The target is the protein component of ribonuclease P from an unclassified Desulfuromonas, possibly a single domain of it. The binding site spans helices, a strand and loops, and is rich in arginine and lysine, with nonpolar residues among them.

Target sequence: MSLFRSYRFPPVNRLRHRWEFMLVRENGIVFRTKYFIVYQASNDKKLKRLGITASRKIGNAVLRNHIKRLIRQFFRLNFDKLPASVDISIICKRGAASLTYAQVSSELSFLVKGNENK

Starting sequence of the 76-residue minibinder: MSEEEEELYDLGLEILKELGLLDEEGKVTYKSPEEFERIEEEFIKRMKERAPVPISEEDLIDLFLNIVEDAFFDDE

Backbone model:
Amino acid sequence: MSLFRSYRFPPVNRLRHRWEFMLVRENGIVFRTKYFIVYQASNDKKLKRLGITASRKIGNAVLRNHIKRLIRQFFRLNFDKLPASVDISIICKRGAASLTYAQVSSELSFLVKGNENK
Amino acid sequence: MSEEEEELYDLGLEILKELGLLDEEGKVTYKSPEEFERIEEEFIKRMKERAPVPISEEDLIDLFLNIVEDAFFDDE
Repeated sequence: MSLFRSYRFPPVNRLRHRWEFMLVRENGIVFRTKYFIVYQASNDKKLKRLGITASRKIGNAVLRNHIKRLIRQFFRLNFDKLPASVDISIICKRGAASLTYAQVSSELSFLVKGNENK
Repeated sequence: MSEEEEELYDLGLEILKELGLLDEEGKVTYKSPEEFERIEEEFIKRMKERAPVPISEEDLIDLFLNIVEDAFFDDE
């Protein structure tokens, strides 16, 4: 896709408004892991979109930035394996800010598990 | 280190208010995808002009996203 840059997270692949996050949470299937609450909802946009919530209770801005960066890296590196028309809202739980990328990838692998068999 | 990152976050908040993405209360205003992209580019430019340390464009994009996402649920 000539208009996408694989290393950048363009606005069309982001949940950009509070009501979009709330719709995914209201309409989506919920998956709970040790460190995340993950809502996943189909959309009609033929886009894969991500939003991340990390409250101040999980850490300061530095720590919140760290975990969000790792989640975005997972999304970017596994983009083609994600369901084709999906909105994903990830809420970080206490302790998430100390995770390594390997731990993040393990926790979120369910998002891409079925696609690797094809 | 952590003090500098908090200062960069606060500078980013100030710039996003100047650009109109955040209102006076720090809430995100509605913007089209094209407006978001233009604001992000201007945010990067102004951060590079004002930040007390050199910052990569990749780190500035992450900072932009973090501030916006934080602002969605600040009242909860």

All structures and binding changes here are computed by a model, not measured. Mutations are always in the binder. Each mutant is made from and compared with the reference, the best design up to that point.

## Mutant 1: Tyr9→Met

Tyr9, in the first helix, rests against target Ala61. With methionine, predicted affinity is essentially unchanged, and the reference stays. Met9 only grazes target Ala61 and Asn65, while binder Asp70 gains a hydrogen bond to the backbone of target Ala54. The ring appears dispensable.

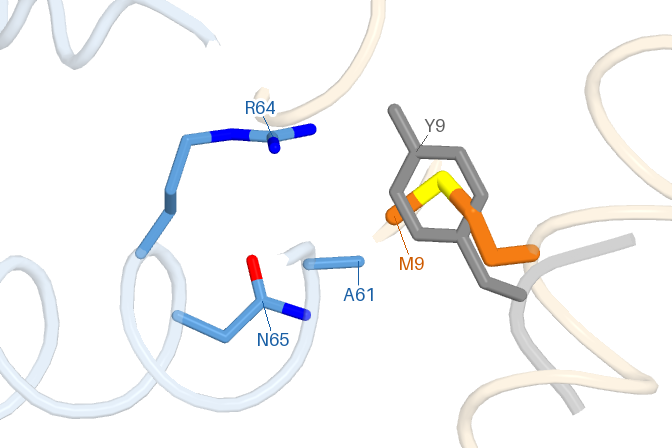
Tyr9→Met near target Ala61, Arg64 and Asn65, with the old side chain gray, the new one orange and target residues blue. In every panel, a dashed line is a polar contact in that particular model; the description keeps to bonds found in a majority of the models.

## Mutant 2: Asp59→Tyr

Asp59, in the third helix, has no lasting contact with the target. The mutant ranks about level and is not kept. Tyrosine finds no partner either, and binder Phe36 loses contact with target Arg16 at no evident cost.

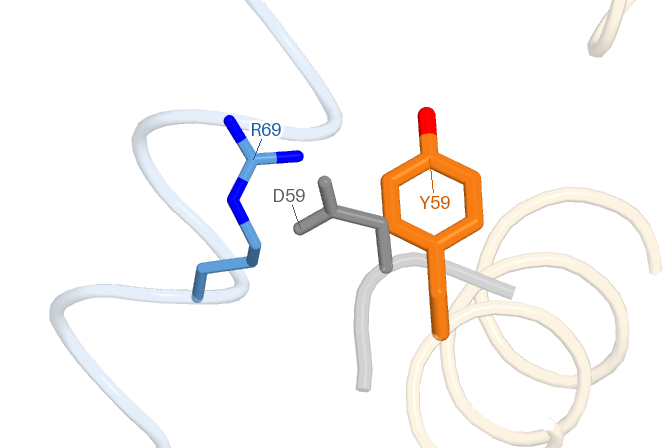
Asp59→Tyr beside target Arg69.

## Mutant 3: Leu65→Lys + Glu69→Tyr

Both positions lie in the third helix. Leu65 leans on target Arg14, while Glu69 touches target Phe21 and Ile52 and forms salt bridges with Lys68 and Arg72. Predicted affinity decreases sharply, and the pair is dropped. The model cannot place this binder reliably. Adding a positive charge and removing a negative one probably both suit this basic surface poorly.

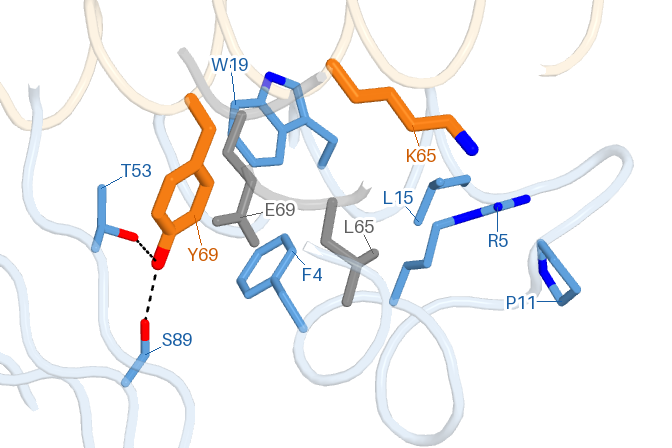
Leu65→Lys + Glu69→Tyr, with target residues including Pro11, Leu15, Trp19 and Thr53.

## Mutant 4: Asn66→Phe + Glu69→His

Asn66 hydrogen-bonds to target Arg72, which also pairs with Glu69. This mutant is far less likely to bind, by the model, and is discarded. Its position on the target is uncertain. Neither ring supplies the oxygen atoms that engaged the arginine, a plausible cause, though the two effects cannot be separated.

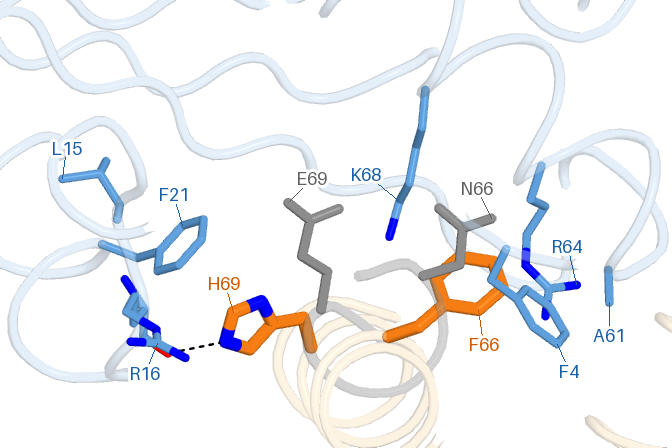
Asn66→Phe + Glu69→His, with target residues including Arg16, Phe21, Arg64 and Lys68.

## Mutant 5: Leu65→Glu + Phe73→Asn

Leu65 contacts target Arg14, and Phe73, just past the third helix, nestles among target Arg18, Phe21, Met22, Arg25 and Thr53. The pair is predicted to diminish binding and is set aside. No dependable binding arrangement emerges. Both mutations remove nonpolar surface, and either could be responsible.

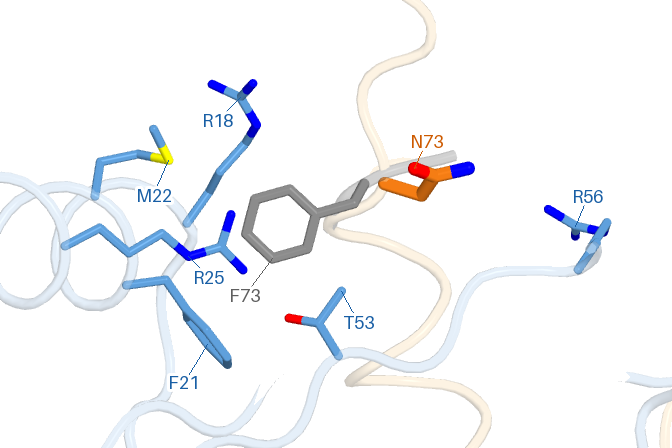
Phe73→Asn, laid onto the earlier design's pose, among target Arg18, Phe21, Met22, Arg25, Thr53 and Arg56.

## Mutant 6: Tyr30→Asn

Tyr30 sits in a loop without a regular target partner. The mutation is predicted to be harmless, but brings no gain and is not retained. Asparagine likewise stays out of the interface.

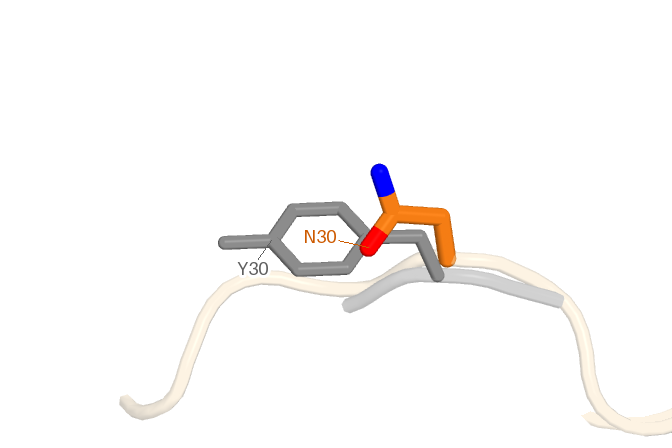
Tyr30→Asn, with the old binder laid onto the new pose and no target residue close enough to draw.

## Mutant 7: Leu65→Asp + Glu69→Tyr

Again the mutations replace the leucine against target Arg14 and the glutamate bridging target Lys68 and Arg72. The mutant ranks worse and is dropped. Its docking is unresolved. The decline is milder than in mutant 3, which differs only by lysine at 65, suggesting that positive charge there adds a penalty.

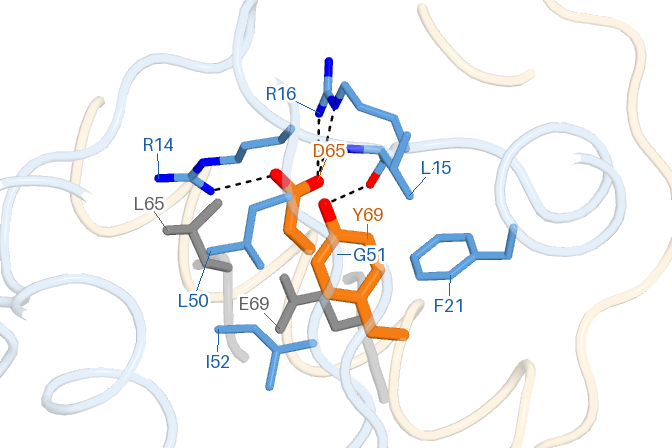
Leu65→Asp + Glu69→Tyr, with target residues including Arg14, Arg16, Phe21 and Ile52.

## Mutant 8: Asp74→Tyr

Asp74, in the tail, lies against target Arg56 and forms a salt bridge with it. Predicted affinity holds about steady, so the reference stands. Tyrosine still touches Arg56, perhaps offsetting the lost charge pair, while binder Phe36 leaves target Arg16.

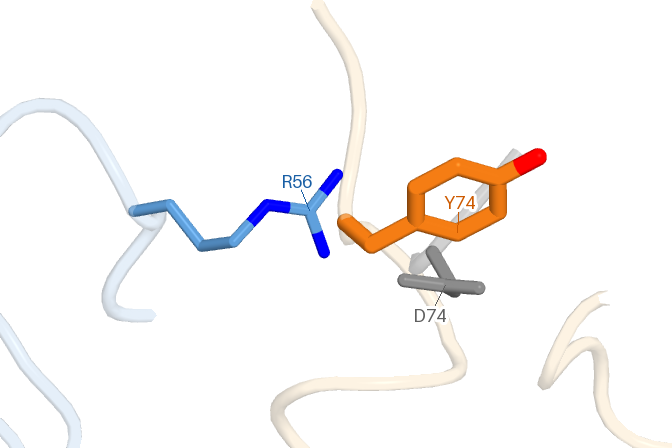
Asp74→Tyr beside target Arg56.

## Mutant 9: Glu37→Asp

Glu37, in the second helix, makes no persistent target contact. Aspartate is predicted to boost binding, and this mutant becomes the reference. Asp37 forms a salt bridge with target Arg16, and binder Ser2 now meets target Val62. The shorter side chain probably positions the same charge better.

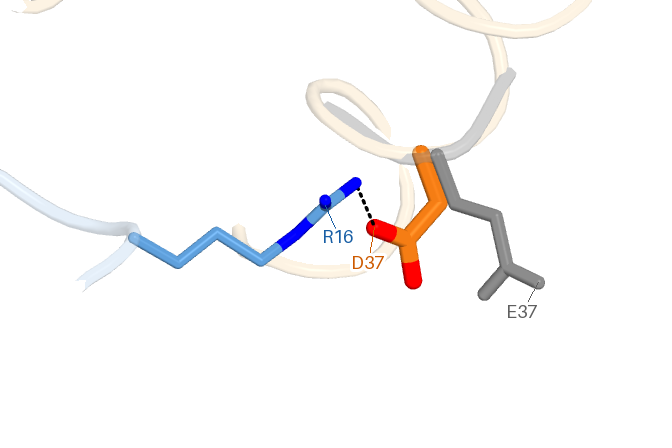
Glu37→Asp beside target Arg16, with the old binder laid onto the new pose.

## Mutant 10: Asp37→Met + Phe73→Ile

Asp37 pairs with target Arg16, and Phe73 fills the patch around target Phe21 and Met22. The combination is predicted to be harmful and is not kept. Met37 has no stable partner, and Ile73 reaches only target Thr53 and Ser55. The first helix gains contacts but loses a salt bridge, and binder Glu40 and Phe72 lose their bonds to target Arg16 and Arg18, respectively. The missing charge and the missing ring may both contribute.

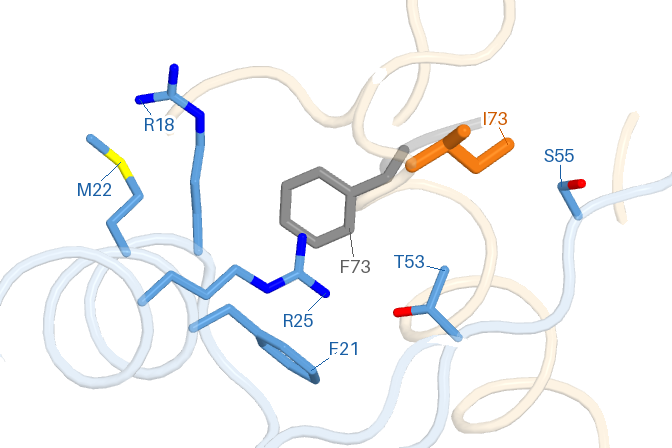
Phe73→Ile among target Arg18, Phe21, Met22, Arg25, Thr53 and Ser55.

## Mutant 11: Glu6→Gln + Leu65→Tyr

Glu6, in the first helix, brushes target Val62, and Leu65 rests on target Arg14. Predicted affinity increases, and both mutations enter the reference. Gln6 remains marginal, near target Ala61 and Val62. Tyr65 lies against target Pro11 and Arg14 and hydrogen-bonds to Arg16. Binder Asn66 and Glu69 release target Arg14, and Asn66 settles against target Asn65 and Lys68. The contacts point toward the tyrosine, but neither mutation is made alone.

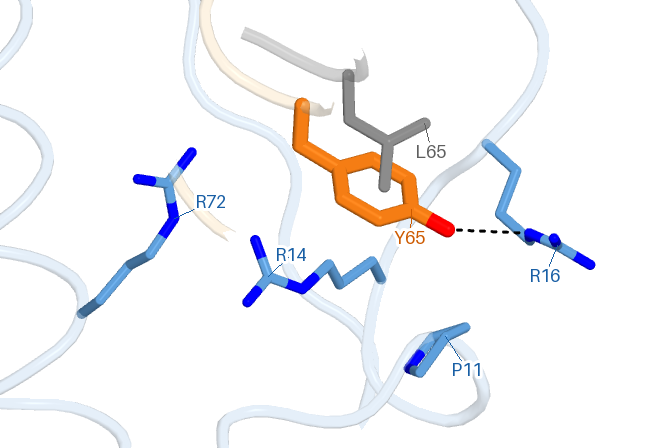
Leu65→Tyr among target Pro11, Arg14, Arg16 and Arg72.

## Mutant 12: Asn66→Asp

Asn66 now hydrogen-bonds to target Asn65 and Arg72 and contacts Lys68. The mutant ranks worse, so asparagine stays. Aspartate gains a salt bridge to Arg72 but loses the hydrogen bond to target Asn65 and its packing against Lys68. The amide, which can donate as well as accept hydrogen bonds, seems to fit better than another charge.

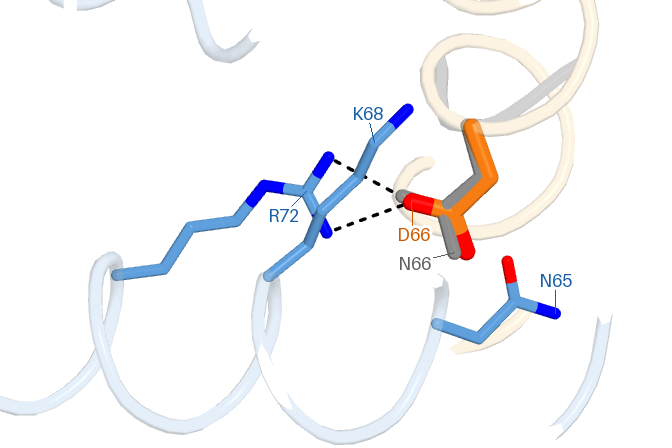
Asn66→Asp near target Asn65, Lys68 and Arg72.

## Mutant 13: Tyr65→Glu

Tyr65 covers target Pro11 and Arg14 and bonds to Arg16. Glutamate is predicted to diminish binding greatly and is not adopted. The model no longer settles on a trustworthy complex. Despite the nearby arginines, this position apparently needs nonpolar bulk, which leucine and tyrosine both offer.

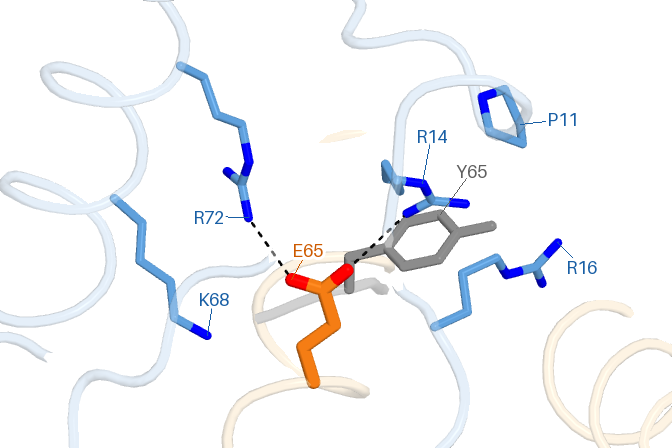
Tyr65→Glu with target Pro11, Arg14, Arg16, Lys68 and Arg72.

## Mutant 14: Glu69→Asp

Glu69 touches target Phe21 and Ile52, hydrogen-bonds to the Ile52 backbone, and pairs with Lys68 and Arg72. The mutant ranks far worse, and glutamate is retained. Aspartate only skims Phe21, Ile52 and Lys68, and new salt bridges from binder Asp59 and Asp62 to target Arg69 do not compensate. Since tyrosine and histidine here also appear only in poorer mutants, both reach and charge probably matter.

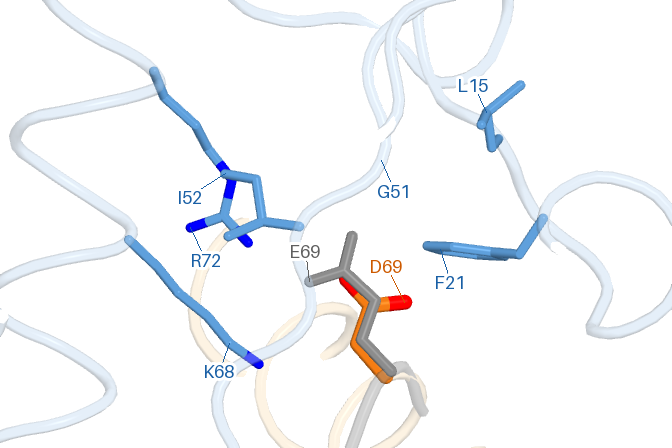
Glu69→Asp among target Leu15, Phe21, Gly51, Ile52, Lys68 and Arg72.

## Mutant 15: Asp62→Asn

Asp62, in the third helix, forms salt bridges with target Arg14 and Arg72. The mutation is predicted to be neutral and is not carried forward. Asparagine hydrogen-bonds to Arg14 and still lies against Arg72, so a polar group may suffice.

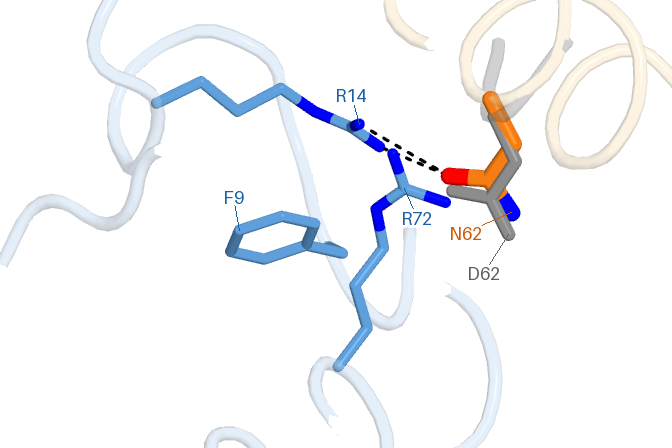
Asp62→Asn near target Phe9, Arg14 and Arg72.

## Mutant 16: Gln6→Asn + Phe36→Lys

Gln6 lightly touches target Ala61 and Val62, and Phe36, in the second helix, rests on target Arg16. This mutant is about as likely to bind, by the model, and the reference stays. Asn6 remains peripheral, while Lys36 hydrogen-bonds to target His17 and the Arg16 backbone. Binder Glu58 also meets target Tyr7. The new contacts may simply balance the lost ring.

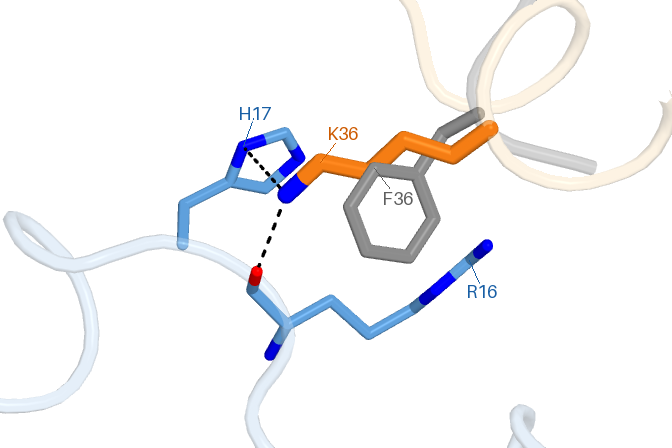
Phe36→Lys beside target Arg16 and His17.

## Mutant 17: Phe36→Gln

The phenylalanine against target Arg16 is here replaced alone. Glutamine is predicted to be helpful, and the mutant becomes the reference. Gln36 makes only glancing contact with target Arg16 and His17, and binder Glu58 loses contact with target Arg8. These contacts do not explain the gain.

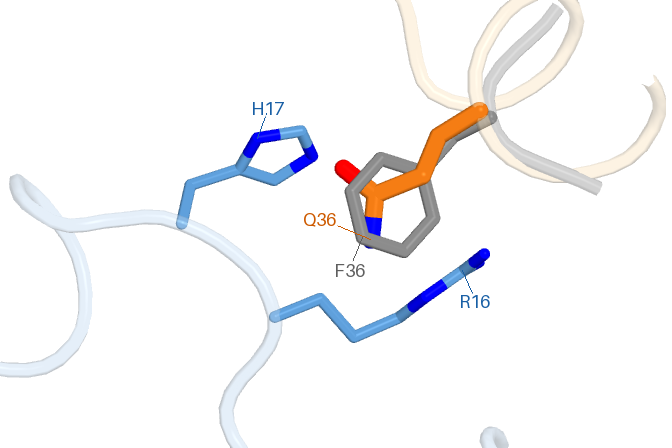
Phe36→Gln beside target Arg16 and His17.

## What the predictions favor

Mutant 17 is the best design overall. It carries Glu6→Gln + Phe36→Gln + Glu37→Asp + Leu65→Tyr and ranks far better than the start, with a confidently modelled interface.

Final sequence: MSEEEQELYDLGLEILKELGLLDEEGKVTYKSPEEQDRIEEEFIKRMKERAPVPISEEDLIDLFYNIVEDAFFDDE

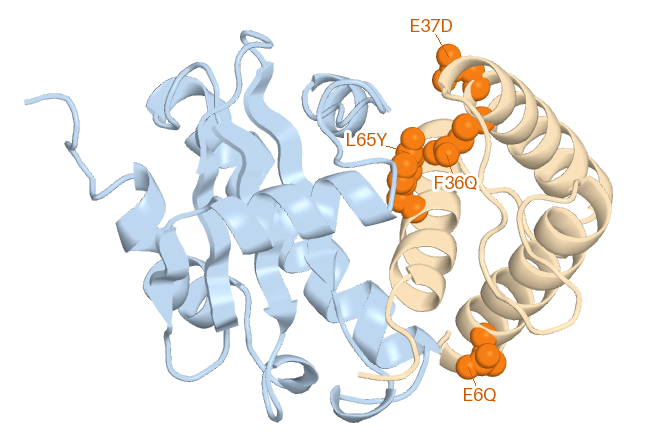
The final complex, with the target pale blue, the binder pale orange and side chains that differ from the start as orange spheres.

The binder's third helix and tail carry most of the modelled interface. The predictions favor glutamate at 69, long enough to reach target Lys68 and Arg72, an amide at 66, and nonpolar bulk at 65, where tyrosine also bonds to target Arg16. Phe72 and Phe73 cover the patch around target Arg18 and Phe21, although Phe72 is never varied and Phe73 only alongside other mutations. The unvaried Asp70 pairs with target Arg64 and Lys68. In the second helix, aspartate at 37 joins Glu40 on target Arg16, and glutamine is preferred to phenylalanine at 36.

Binder positions 9, 30, 59, 62 and 74 tolerate the substitutions tried. The changes to avoid are a charge at 65, aspartate at 66, any of the tested replacements for Glu69, and probably loss of the ring at 73. On this positively charged target, an acidic side chain is predicted to help only where its length and position fit.